# Editing a minibinder against TusB

The binder covers a mostly helical surface near the C-terminus of the target, where aromatic and small hydrophobic side chains lie among acidic ones. The target is the sulfurtransferase complex subunit TusB from Alkalimarinus, and the binder is an 82-residue helical miniprotein. Every structure and binding outcome here comes from computation, not experiment.

Target sequence: MTTLHILNRSPKQPQPASQCARFYSNNDSVLLIEDAVYYATSATYQRLLNPFQLRKNQPTPTVYALVEDLEARGLASLIHSDIKPISYDQFVDLTVTHDKTSSWY

Starting binder: RNFRRQLRTALEILKESLEEISGEDRKKYEKDYKKYEKEAEEKEGGEELKELLIKVMRAIFSIVVKFLGRELPLDVIQRVQN

The two are predicted to dock like this:
């Protein structure tokens, strides 16, 4: 069973990302939308990773960010190289290819 | 797994969504809806149903986000998956 985890709160509100990390399993994915796309920048990405790295034997998460939200905030040129920017159509594909979706807010 | 149930729910949502737009855009999505509804009755394999579900979900998102200007409808995803 695979879960697509959706985050929409900025790094200034870190509790949703911490909760996401607690429930993240192998083969899951993280999708950053709305203000959570601020995590996607090279300057800020480590703050997303921190709660994952506190967990023993947990892999580095697979992280996507919605291009439309990145562009709306002027962040598209600043994203960390490990982040995969995706379109709305690719987001739809992720919701169907993962067994379930969990939203953390 | 239960892609047939998810596809039925997604088709209901597509029909609801297309009724909120009008003109040539509505006619286009009504045509797509009827095509997908027929394909849903004919397809039997899990992979074929998954591919069709993707097409229906993309149509819903196109209407909701591109034409109606709404934010991504997470409740739509939950309705289909649950």
């Amino acid at each position: 069973m695979t879960t697509l985890h959706i985050l929409n709160r900025s790094p200034k509100q870190p509790q949703p990302a911490s909760q996401c990390a607690r429930f993240y399993s192998n083969n899951d994915s993280v999708l950053l939308i709305e203000d959570a796309v601020y995590y996607a920048t090279s300057a800020t990405y480590q703050r997303l990773l921190n709660p994952f790295q506190l967990r023993k034997n947990q892999p580095t998460p697979t992280v996507y960010a919605l291009v439309e939200d990145l562009e709306a905030r002027g962040l598209a040129s600043l994203i960390h190289s490990d982040i995969k920017p995706i379109s709305y159509d690719q987001f739809v594909d992720l919701t169907v290819t993962h067994d379930k979706t969990s939203s953390w807010y | 797994r239960n892609f047939r149930r998810q596809l039925r729910t997604a088709l209901e949502i597509l029909k609801e969504s297309l009724e909120e737009i009008s003109g040539e855009d509505r006619k286009k999505y009504e045509k797509d809806y009827k095509k997908y509804e027929k394909e849903a009755e004919e397809k039997e394999g899990g992979e074929e149903l998954k591919e069709l579900l993707i097409k229906v979900m993309r149509a819903i998102f196109s209407i909701v986000v591109k034409f109606l200007g709404r934010e991504l409808p997470l409740d739509v995803i939950q309705r289909v998956q649950n």

Each trial edits the binder and is compared with the incumbent, the best design so far.

## L to A at position 53, L to V at position 72

What follows from shortening two leucines? Predicted affinity decreases sharply. In the incumbent, L53 on helix 3 rests against target V96, and L72 on helix 4 against target Y88 and F91. The variant has no reliable placement, perhaps because smaller side chains leave gaps.

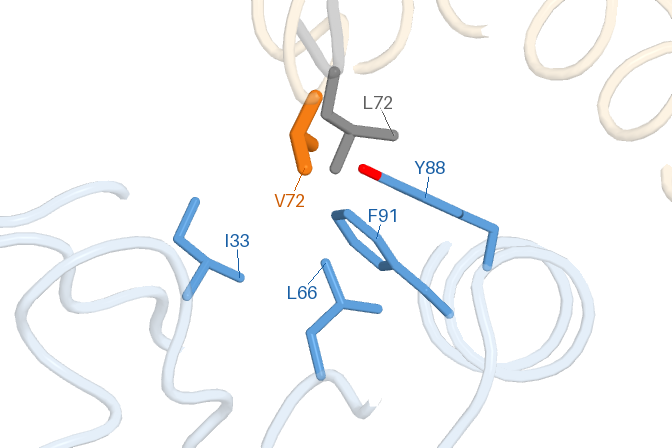
L to V at position 72 near target Y88 and F91, with the old side chain gray, the new one orange and target residues blue. These views use one predicted model apiece and draw its polar contacts as dashes; the text counts only contacts that most of the models share.

## V to A at position 65, I to M at position 77

How does this pair of nonpolar edits fare? It underperforms in silico. A65 gives up valine's contact with target Y88, while M77 keeps target F91 and T95 but loses T101. Thinner coverage of the tyrosine may contribute.

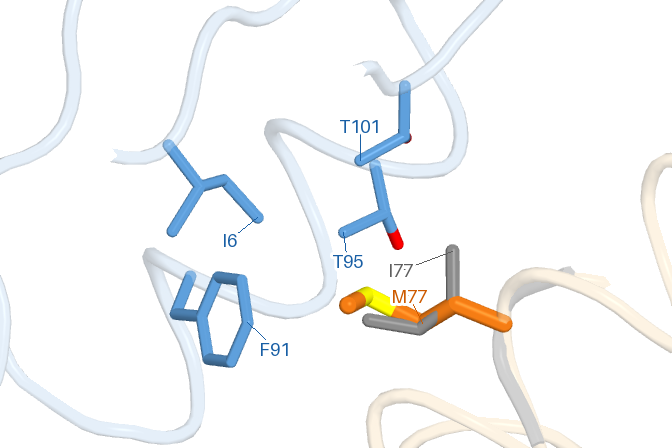
I to M at position 77 beside target F91, T95 and T101.

## R to Q at position 1, F to P at position 61, L to A at position 74

What happens when the N-terminus and helices 3 and 4 change together? Computed binding goes down steeply, and no dependable pose emerges. Previously, R1 pairs with target D99, F61 lies against target F91 and V92, and L74 grazes the surface. Proline, which disrupts helices, is a plausible cause.

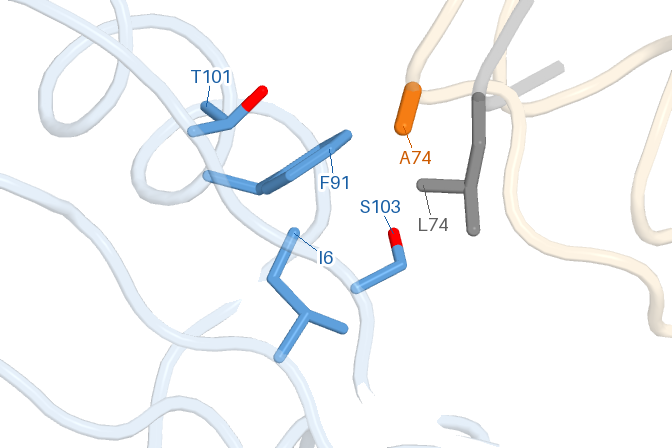
L to A at position 74 near target I6, F91 and S103.

## K to L at position 50, Q to R at position 78

Does moving a positive charge from helix 3 to helix 4 matter? The design ranks worse. L50 meets target V96 as lysine does, and position 78 shifts its faint contact from target T101 to S103. Such small differences leave the result unexplained.

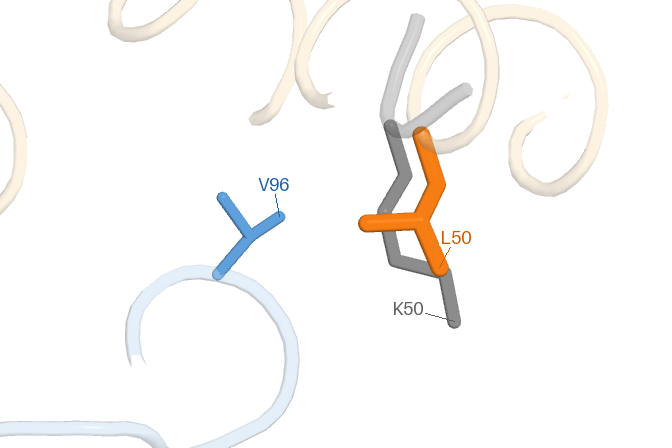
K to L at position 50 beside target V96.

## R to M at position 1, L to M at position 53, I to E at position 54

What do two methionines and a glutamate bring? They are expected to reduce affinity greatly, and the placement becomes uncertain. The incumbent's L53 and I54 both cover target V96, where a charged glutamate probably fits poorly. R1's salt bridge is also removed, so the causes are entangled.

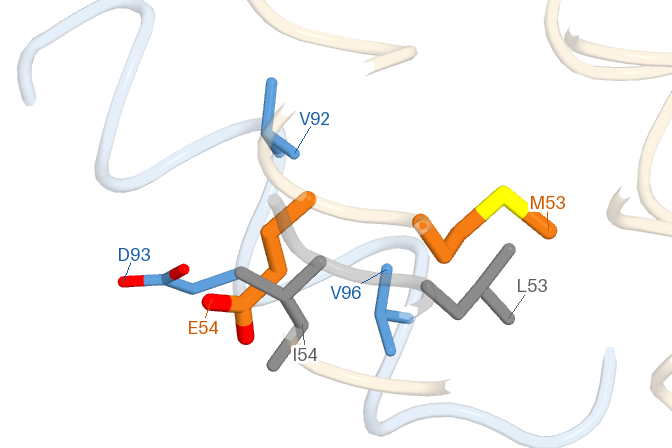
I to E at position 54 and L to M at position 53 near target V92, D93 and V96.

## R to M at position 58, E to D at position 71

How do a neutral residue and a shorter acid compare? Predicted affinity decreases. M58 preserves packing on target D89 and V92 but cannot form arginine's salt bridge with target D93, a likely cost. D71, like glutamate, stays near the similarly charged target E34.

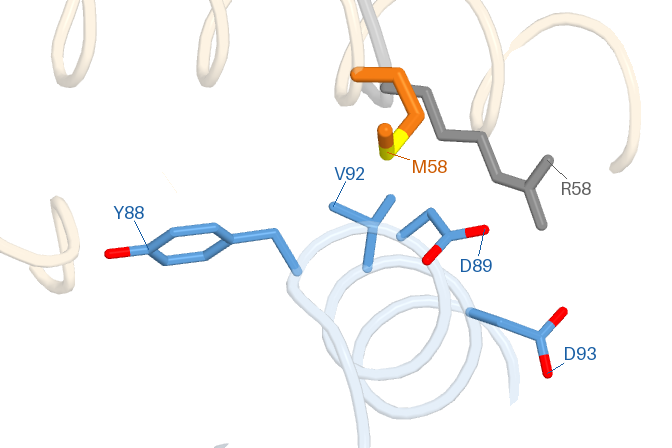
R to M at position 58 beside target D89, V92 and D93.

## F to Q at position 61, L to I at position 74, Q to E at position 81

What comes of these edits across helices 3 and 4? Computed binding goes down. Q61 gains a backbone hydrogen bond to target Y88 but leaves target F91. I74 settles against target I6, and E81 keeps its bonds to target T101 while losing the one to T95. The new contacts apparently do not repay the losses.

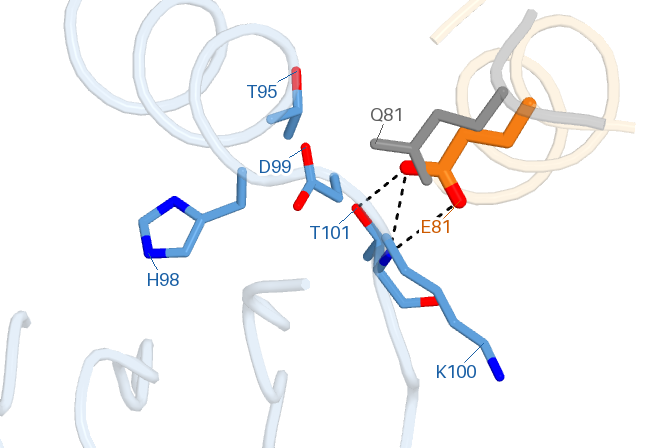
Q to E at position 81 near target T95, K100 and T101.

## K to A at position 50, R to G at position 58

What is the effect of trimming two basic residues? The variant ranks worse. A50 only brushes target V96, and G58 only brushes target V92, with no bridge to D93. Glycine may also loosen helix 3.

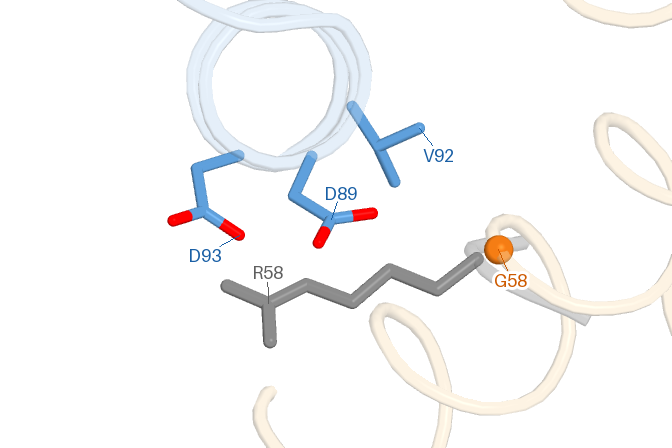
R to G at position 58 near target D89, V92 and D93.

## F to W at position 3, I to R at position 77

How do larger side chains fare here? They underperform in silico. W3, like phenylalanine, hardly reaches target V96. R77 bonds to the backbone of target T95 but leaves F91 and T101, while binder Q81 trades its backbone bonds to target T95 and T101 for one to D99. Arginine seems to unsettle this corner.

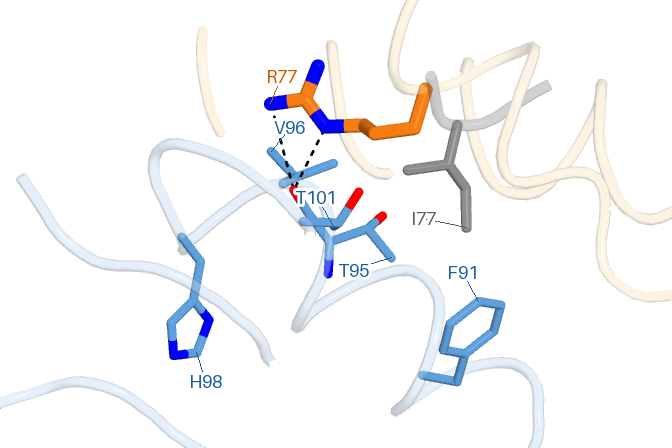
I to R at position 77 near target F91, T95 and T101.

## R to N at position 1, R to W at position 58

What happens when both arginines are replaced? Predicted affinity falls a long way, with no trustworthy pose. Neither replacement can form the original salt bridges to target D99 and D93, and tryptophan's bulk may be awkward beside the helix.

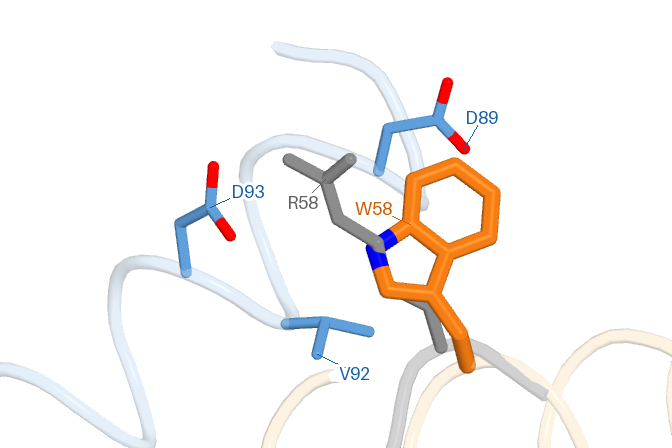
R to W at position 58 beside target D89, V92 and D93.

## L to F at position 14, I to V at position 77

How does enlarging one hydrophobic residue and shrinking another turn out? The design outperforms the incumbent in silico, and both edits carry forward. Position 14, on helix 1, makes no lasting target contact either way. V77 retains only target T95, while binder L74 now packs against target F91. F14 might improve the binder's own packing, but the contacts do not clearly explain the gain.

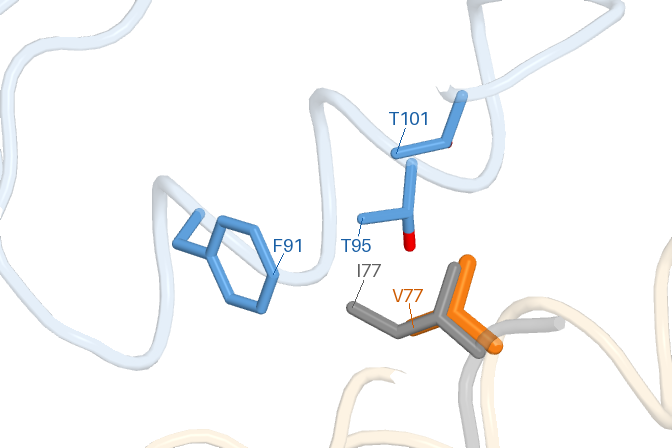
I to V at position 77 near target F91, T95 and T101.

## Y to F at position 33, R to K at position 58, Q to F at position 81

What do two phenylalanines and a lysine do? They are expected to reduce affinity. Binder position 33 stays off the interface, and K58 preserves arginine's contacts. F81 lies against target T95 and V96 but loses glutamine's hydrogen bonds, a likely cost. Binder R1 also releases target D99, and L74 leaves target F91.

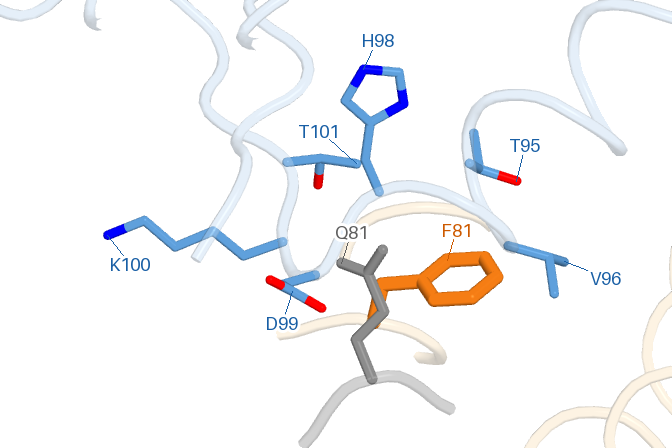
Q to F at position 81 near target T95, V96 and T101.

## R to K at position 1, L to F at position 53, I to M at position 54

How do edits that conserve charge and hydrophobicity fare? The variant ranks far worse and has no convincing pose. The incumbent's R1 bonds to the backbone of target V96 and H98 and pairs with D99, while L53 and I54 cover V96. Side-chain shape may matter around that valine.

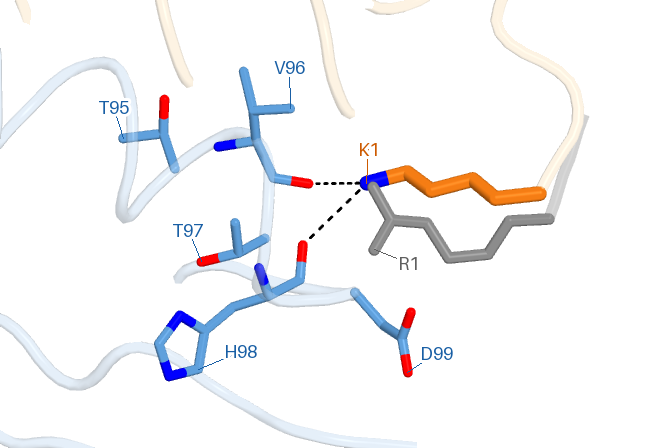
R to K at position 1 near target V96, H98 and D99.

## R to S at position 1, P to L at position 73, V to I at position 77

What results from one N-terminal edit and two in helix 4? Predicted affinity increases greatly, and this design becomes the incumbent. S1 makes no steady contact, so the bridge to target D99 is dispensable here. L73 reaches target Y88, which proline does not and binder L72 now leaves. I77 regains target F91 and T101.

Elsewhere, binder R70 pairs with target D69 and bonds to Y88, M57 meets target V92, and E71 no longer sits near target E34. Removing proline may let helix 4 settle differently, though no edit is tested alone.

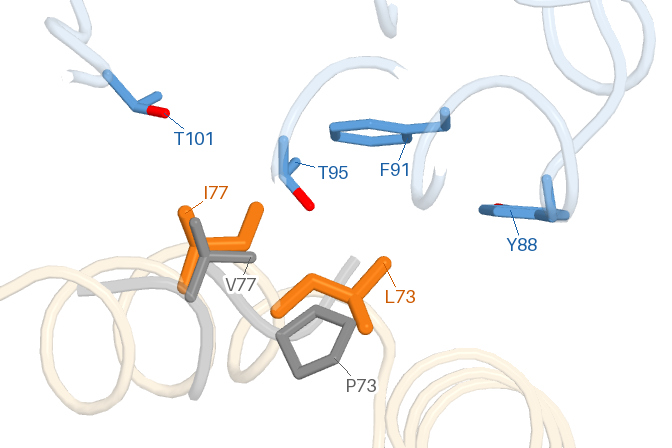
V to I at position 77 and P to L at position 73 near target Y88, F91, T95 and T101.

## F to R at position 61, V to W at position 65

What do a charge and a large ring do in helix 3? Computed binding drops heavily. R61 gains a salt bridge with target D89 but abandons F91, W65 stays on target Y88, and binder M57 loses target V92. As with glutamine, a polar residue at position 61 appears ill suited to this hydrophobic patch.

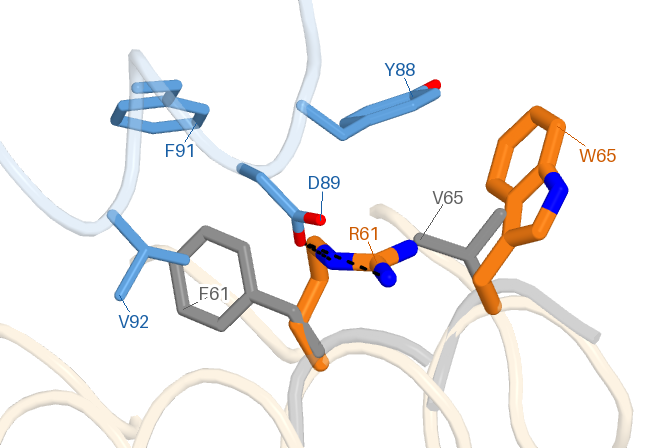
F to R at position 61 and V to W at position 65 near target Y88, D89, F91 and V92.

## R to K at position 58, V to I at position 65

How do two conservative edits compare? Predicted affinity is essentially unchanged, and the incumbent stays. K58 keeps the packing and the bridge to target D93, and I65 still meets target Y88. The same chemistry seems to do the same job.

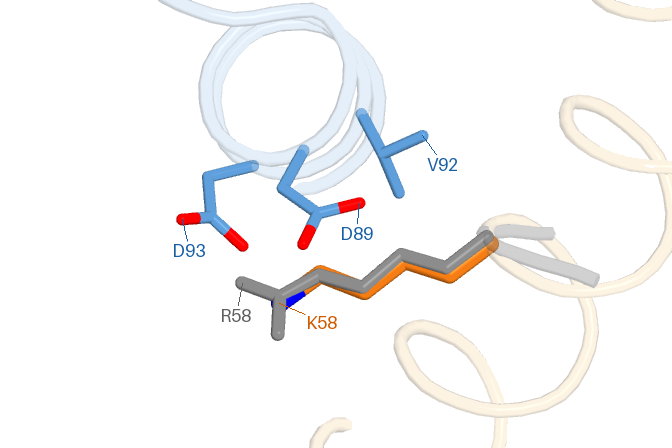
R to K at position 58 beside target D89, V92 and D93.

## I to W at position 54, Q to W at position 81

What does a pair of tryptophans offer? The design underperforms in silico. W54 moves from target V96 to V92 and D93, while binder R58 loses its bridge to D93. W81 keeps the backbone bond to target T95, but neither it nor binder Q78 bonds to target T101 any longer. The rings may crowd out useful polar contacts.

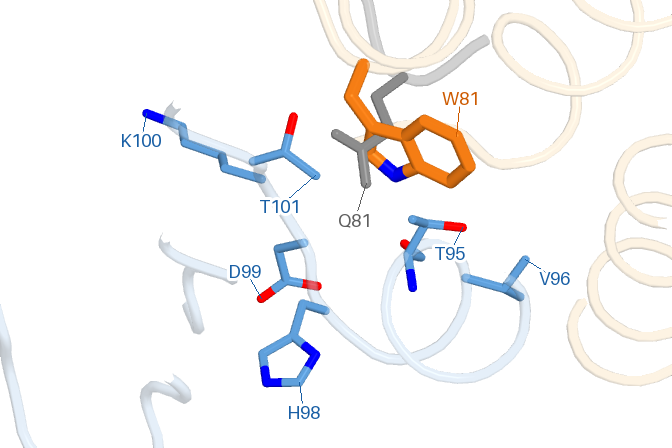
Q to W at position 81 near target T95, V96 and T101.

## F to N at position 3, V to A at position 65, L to A at position 74

What follows from shrinking three hydrophobic residues? The variant ranks much worse. A65 scarcely reaches target Y88, N3 and A74 lose already faint contacts, and binder M57 leaves target V92. Since F3 and L74 contribute little directly, weaker packing within the binder may be involved.

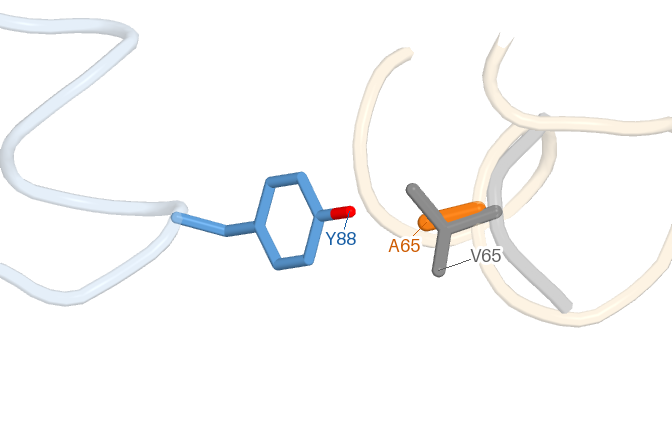
V to A at position 65 beside target Y88.

## What this target wants

The best design ranks far above the start and has a confidently predicted interface. It carries R to S at position 1, L to F at position 14 and P to L at position 73, with position 77 back to isoleucine.

Final binder: SNFRRQLRTALEIFKESLEEISGEDRKKYEKDYKKYEKEAEEKEGGEELKELLIKVMRAIFSIVVKFLGRELLLDVIQRVQN

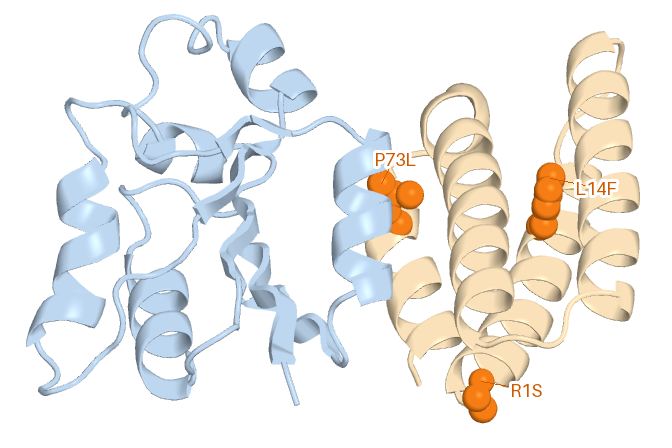
The final complex, with the target pale blue, the binder pale orange and side chains that differ from the start as orange spheres.

The predictions favor hydrophobic coverage of the target's helix: binder L53 and I54 on target V96, M57 and F61 on V92, F61 and I77 on F91, and L73 with V65 or I65 on Y88. Around this patch, they favor arginine or lysine at position 58 facing target D93, R70 facing target D69, and Q81 hydrogen bonding to target T95 and T101.

They disfavor designs with polar residues or proline at position 61, charges at 54 or 77, alanine at 65 or 74, uncharged residues at 58, or rings at 81. Because edits always come in groups, these preferences remain inferences.